An exposed phenylalanine sits at one end of our site, among hydrophobic side chains. From there the surface runs past an arginine and out along a helix lined with leucines. The target is a signal transduction histidine kinase from Cyanophyceae, possibly just one domain of it.

Here is its sequence: MYFLKHARELEIVPESMNLVPEIKQAFEFAKQGNLTREELDEFEHQAIFIHDQRNIAIKSLKQGLKQGLEQGLEQGLEQGRREAKLEMAKQLLALLDDDAISRATGLSLQEVANLRSQ

And here is our starting minibinder, 77 residues long: SSPVIRMLLIFLILFLILEILLAFFEELKKEGEISDEEFEKAKKPLRSIREKLREAMRRFGERARRRREERERREGS

Modelled complex:
């Protein structure tokens, strides 16, 4: 109720159709699951949060690409940071021991040991 | 929270990741980093994965409904 009242005051949200069809379908499945009113309310809240994260993520992606990728993954994509850490660790294998590489890169000792054994 | 809801939220997060990937390739096309042809080649497998996820979510929803109905039938007798 409050969200709909707030959206109406802004006149921005209702016509945008910002909901992903998959979110709508998942909500229909949740309703078929014979869930309590509290469970459906919580699911709806979380689905709206996911939809809002989609919009924020896409906006941030566009901004990051325009500014270049100097800092890598501004979106905090852990895989890209991990790949950079792994590449740095590979360059350091000849220079530093595993403990020093782990401290310098943020990788675990196990991850560094795995790299050295390759 | 319900295991059904948790699984449905996991499906939604996977769809979110796919949408972010599609948006990334679309933005690369807009910036001139890839051609329209290269964009379509990247988009095709992502659309196929999305359809497979949609089908998996549908099957999950149907199985969850059937188990609930079976449980209710046993408890009602």

The binder's first helix lies along the site, with I5, L8, L9 and L12 around that phenylalanine, the target's F43. Its second helix reaches the target's E22 and F29. All structures and effects here are computed rather than measured, with outcomes drawn from comparing how predicted interfaces score.

We begin with L16T/I20V/F24H, and predicted affinity decreases. The original side chains rest against the target's R54, A57, L61 and L65, while the variant cannot be placed reliably. Making this face smaller and more polar may cost packing, but we cannot blame any one mutation.

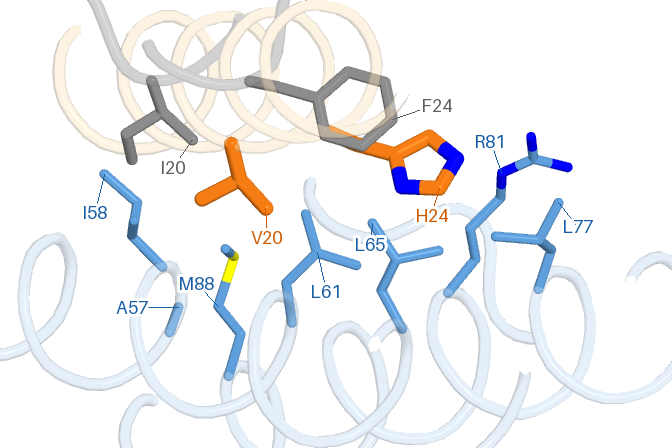
F24H and I20V near the target's A57, L61 and L65, with old side chains gray, new ones orange and target residues blue. The close-ups each come from a single predicted structure, whose polar contacts are dashed; the text follows the consensus of the predictions, so the two can differ.

Trial 2, L12F, is inferior to the start by the score. The leucine nestles among the target's E22, I23, A26, F43 and I50. Phenylalanine yields no dependable complex, perhaps because a rigid ring fits that space poorly.

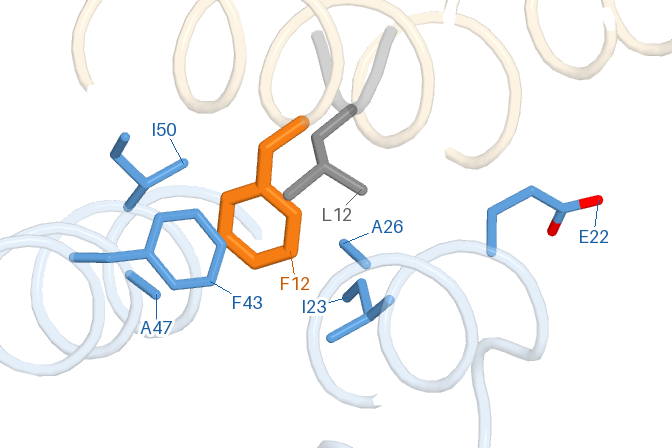
L12F among the target's I23, A26, F43 and I50.

With L22Y, predicted affinity increases sharply. The leucine has no consistent partner, whereas tyrosine lies against S16 and M17 in a target loop. The binder's E19 also gains contacts with the target's M17 and I58, and a hydrogen bond to the backbone of target L19. The longer aromatic side chain probably bridges a gap and steadies its neighbourhood. This becomes the current lead.

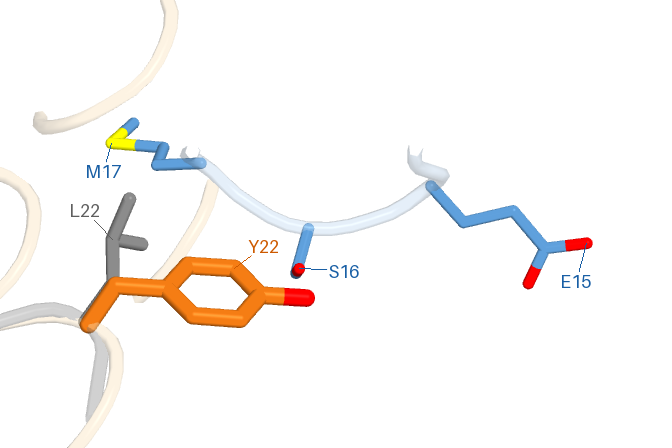
L22Y beside the target's E15, S16 and M17, with the old binder laid onto the new pose.

Trial 4, E19K/R68F/R71L, comes out far behind, with no trustworthy placement. In the current lead, E19 forms a salt bridge with the target's R54, and both binder arginines touch the target's N34. Lysine would set one positive charge against another, a plausible problem that this trial does not isolate.

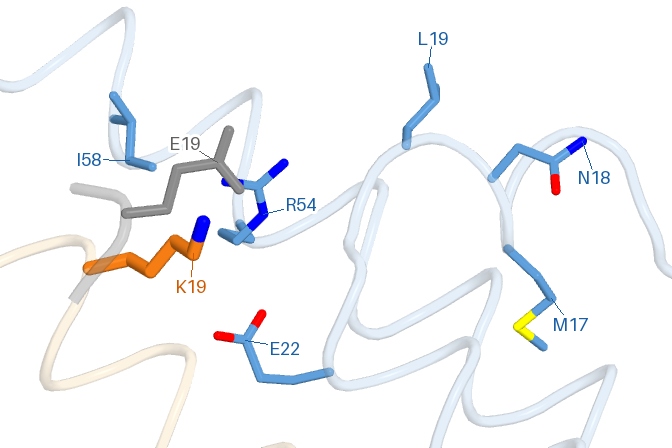
E19K near the target's M17, L19 and R54.

Next, L8E/L16A/R68I is a much poorer predicted binder, and its position is uncertain. Beforehand, L8 sits against the target's A26, F29, A30 and F43, L16 meets target L19 and R54, and R68 lies along the target's Q32 to N34. I suspect the cost of burying glutamate in a nonpolar patch, though the other mutations may contribute.

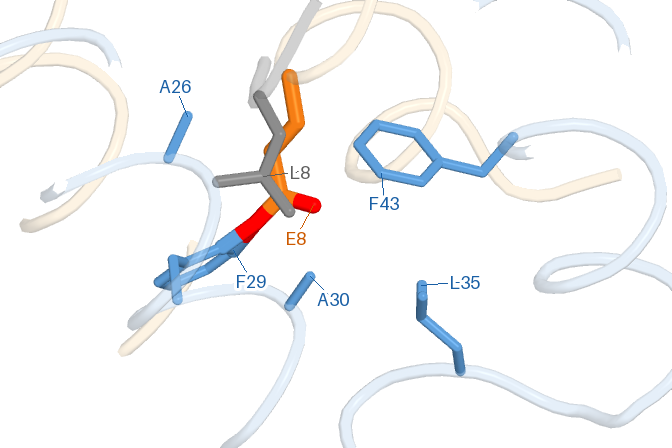
L8E among the target's A26, F29, A30 and F43.

Predicted affinity also decreases steeply for L12R/L16D/E27W. Two leucines covering the target from I23 and F43 across to R54 become charged, and the glutamate against target K62 and L65 becomes bulky. No convincing complex emerges, possibly because the new charges would have to shed their water.

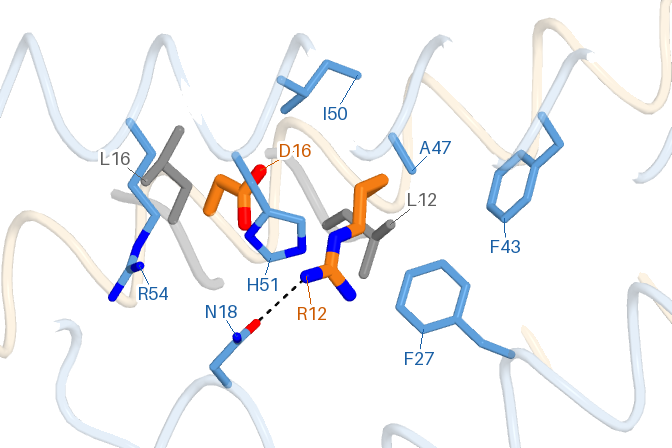
L12R and L16D near the target's F43, I50, H51 and R54.

Trial 7, I5Y/L12T/R58L, is far inferior by the score. The binder's I5 and L12 flank the target's F43, and R58 leans on target F29. Tyrosine might crowd one side while threonine underfills the other, but without a reliable structure that remains a guess.

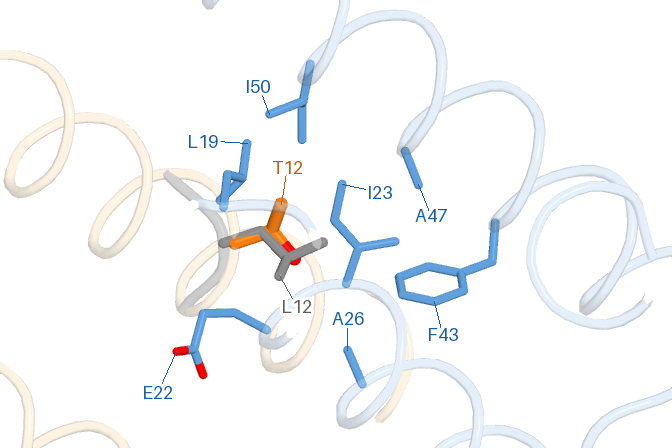
L12T near the target's I23, A26 and F43, with the variant laid onto the earlier pose.

Now I5L/L16A/G61Q, which comes out ahead. Residue 5 keeps the target's F43 and trades L35 and E39 for E42. Alanine still touches target R54, and glutamine rests on target F29, which glycine only grazes. The binder's S2 also gains a hydrogen bond to target E39. We cannot divide the credit, but L16A, also present in trial 5, is evidently tolerated here. All three mutations carry forward.

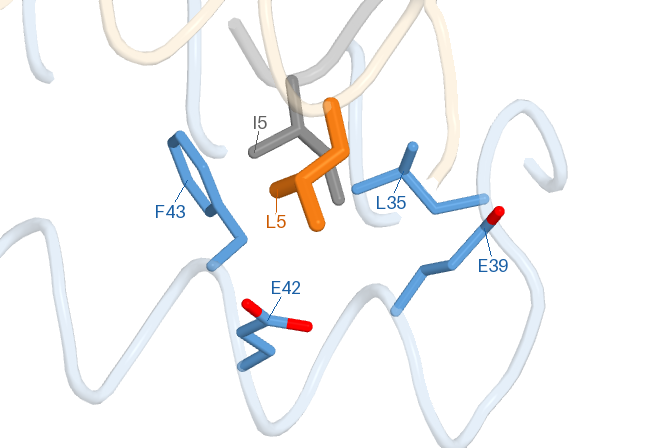
I5L beside the target's L35, E39, E42 and F43.

L9Y/F15Y/R68Y falls far behind the current lead in the prediction. The replaced residues contact, respectively, the target's F43 and Q46, its E22, and its N34. The variant has no credible docking, so contacts cannot tell us which tyrosine is responsible.

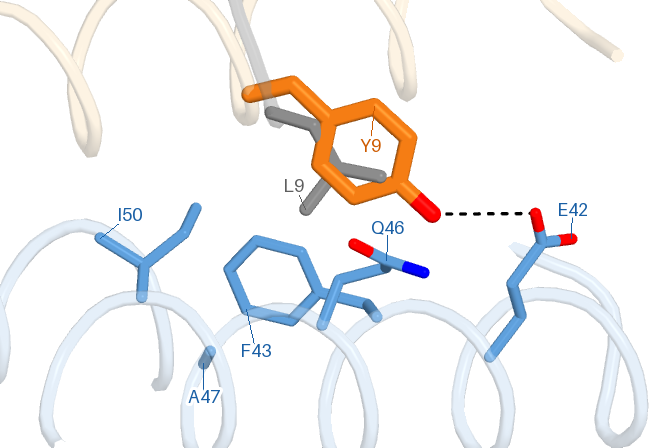
L9Y near the target's F43, Q46 and I50.

In trial 10, L5K/F15H/E27Y, predicted affinity decreases greatly. Lysine forms a salt bridge with the target's E42 and stays against F43, while histidine and tyrosine keep their predecessors' partners. The binder's V4 loses target F29. A new salt bridge guarantees nothing, then, and reduced hydrophobicity at binder positions 5 and 15 may outweigh it.

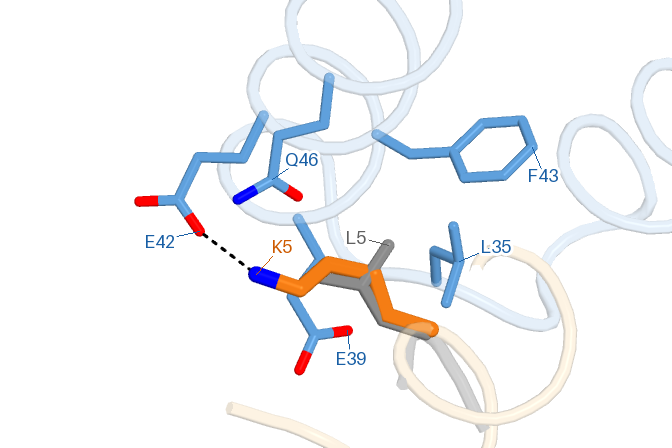
L5K beside the target's E42 and F43, with the old binder laid onto the new pose.

E31L gives us a better predicted binder. Glutamate touches only the target's L69, but leucine meets both L65 and L69, and the binder's F24 picks up target L65 too. A nonpolar side chain presumably suits this row of leucines better than a charge does. We keep it.

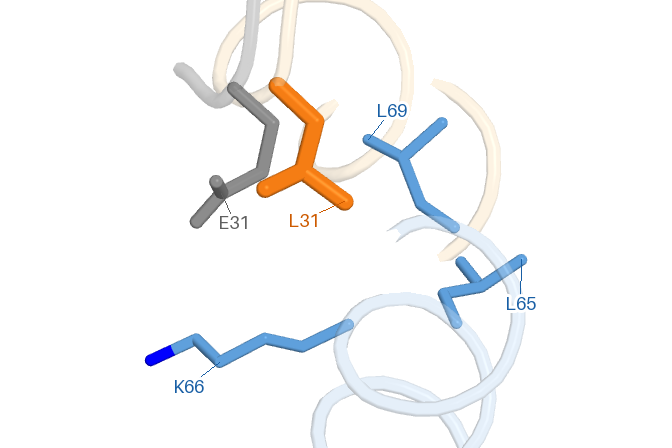
E31L against the target's L65, K66 and L69.

Trial 12 brings L12F into this newer background, and it comes out behind. The ring retains leucine's contacts with the target's I23, F43 and A47, and even adds A26. Those contacts do not explain the loss, but two isolated tests now suggest that leucine's shape fits better.

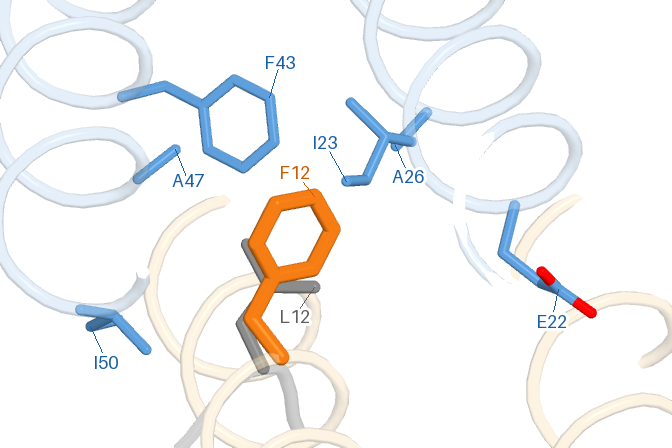
L12F surrounded by the target's I23, A26, F43 and A47.

I20W is likewise inferior by the score. Isoleucine touches the target's R54 and A57. Tryptophan leaves that arginine, reaches target I58 and L61, and hydrogen bonds to the backbone of A57. Despite that wider reach, it may be too bulky between closely spaced helices.

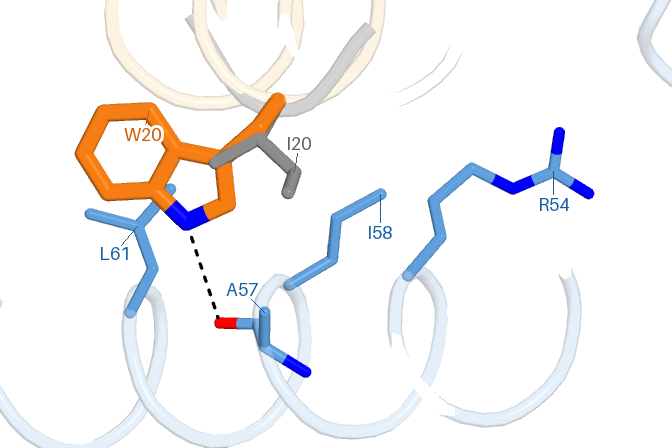
I20W alongside the target's R54, A57, I58 and L61.

Trial 14, P3F/E19D/F24L, is superior by the score. Aspartate preserves the salt bridge to the target's R54 and adds contact with M17. Leucine covers target L61 and L65 just as phenylalanine does, and the binder's F3 finds no lasting partner. The smaller side chains may let the helices settle together, though an indirect effect of replacing proline is possible. This is now the current lead.

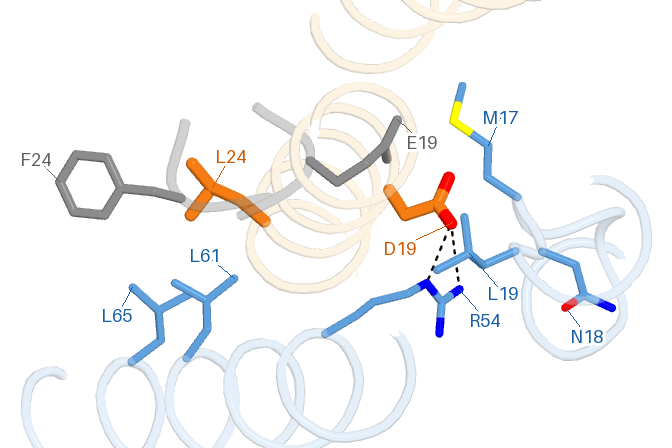
E19D and F24L with the target's M17, R54, L61 and L65.

With V4A/L46R/R54P, we see a large decrease in predicted affinity, and the binder shifts. Alanine loses valine's contact with the target's F29 and only brushes L35. Residue 46 loses a faint contact with target M17. Proline removes the salt bridge from the binder's own R54 to target E22, and may also distort the second helix, since it has no backbone amide hydrogen to donate.

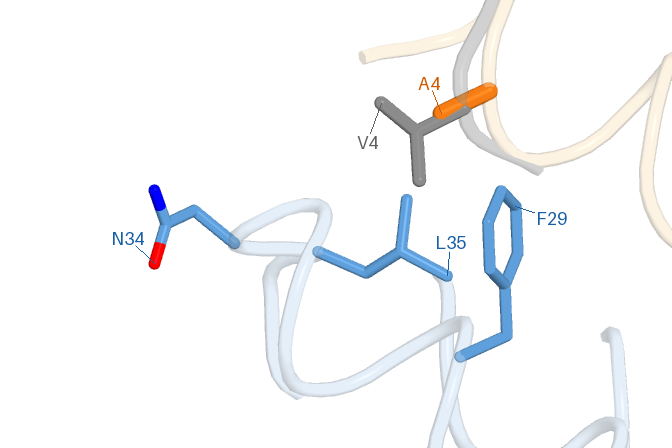
V4A near the target's F29, N34 and L35.

F15H, on its own, makes a poorer predicted binder. Phenylalanine spans the target's L19 and E22, whereas histidine keeps only E22, and the binder's L12 slips away from target E22 and I50. The smaller, more polar ring probably covers this patch less well.

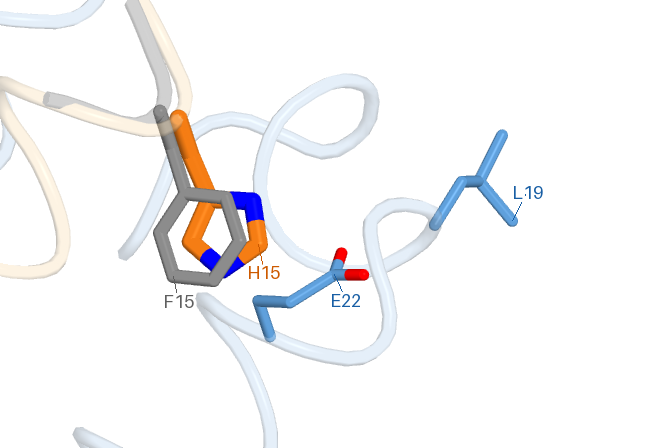
F15H beside the target's L19 and E22.

Trial 17, L12I/A16L/E33R, finishes behind in the prediction. Isoleucine gains the target's A26 but gives up E22, A47 and I50. The restored leucine adds target I23, I50 and H51, and residue 33 stays on target L69. Meanwhile, the binder's D19 and Y22 both lose target M17, so extra packing in one place may loosen another.

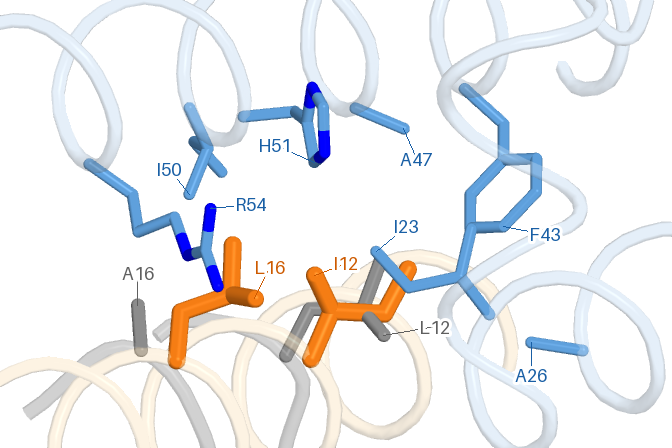
L12I and A16L among the target's I23, F43, I50, H51 and R54.

For L9K, predicted affinity decreases. Leucine touches the target's F43 and Q46, while lysine retains only Q46, and the binder's L12 and F15 lose contacts too. The likely cost is lost nonpolar cover for the target's aromatic ring.

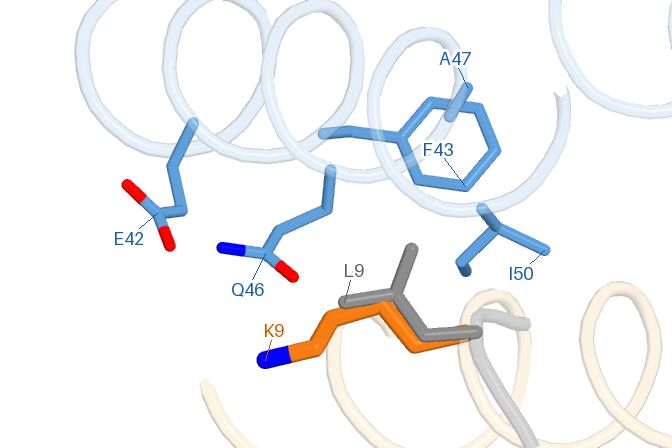
L9K near the target's E42, F43 and Q46.

F15M/E27M/K29Y leaves predicted affinity about unchanged. Methionine at 15 keeps the target's E22 but loses L19, methionine at 27 keeps target L65 and exchanges K62 for L61, and residue 29 stays clear of the interface. Gains and losses may cancel, and the current lead stands.

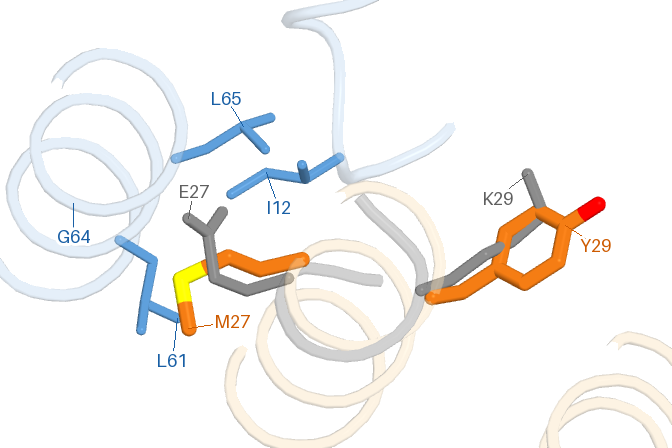
E27M and K29Y with the target's I12, L61 and L65, the old binder laid onto the new pose.

The best design overall is therefore the one from trial 14, a far better predicted binder than the start, with a confidently modelled interface. It carries P3F/I5L/L16A/E19D/L22Y/F24L/E31L/G61Q.

Its sequence is: SSFVLRMLLIFLILFAILDILYALFEELKKLGEISDEEFEKAKKPLRSIREKLREAMRRFQERARRRREERERREGS

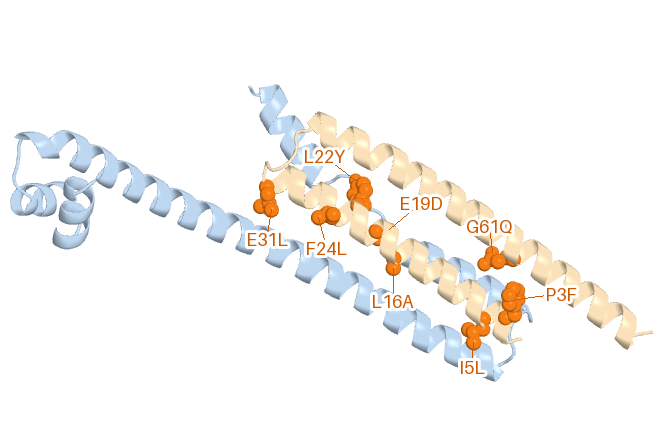
The whole final complex, with the target pale blue, the binder pale orange and side chains that differ from the start as orange spheres.

So what does this target want? Around its F43, the predictions favor leucines at binder positions 5, 8, 9 and 12. Nearby, position 15 suits a hydrophobic side chain, with phenylalanine preferred to histidine. In the middle, they favor an acid at 19 facing the target's R54, and tyrosine at 22 against the loop holding target S16 and M17. Farther along, leucines at 24 and 31 match the target's L61, L65 and L69. On the binder's second helix, the favored design pairs R50 and R54 with target E22 and lays Q61 on target F29. Of the gains, only those at 22 and 31 are isolated by single mutations.

The predictions argue against charges in the leucine cluster and against larger rings at 12 or 20. Less directly, they discourage a positive charge at 19 and proline in the second helix. What they favor is a nonpolar face sized to fit, with charged side chains placed where the target offers an opposite charge.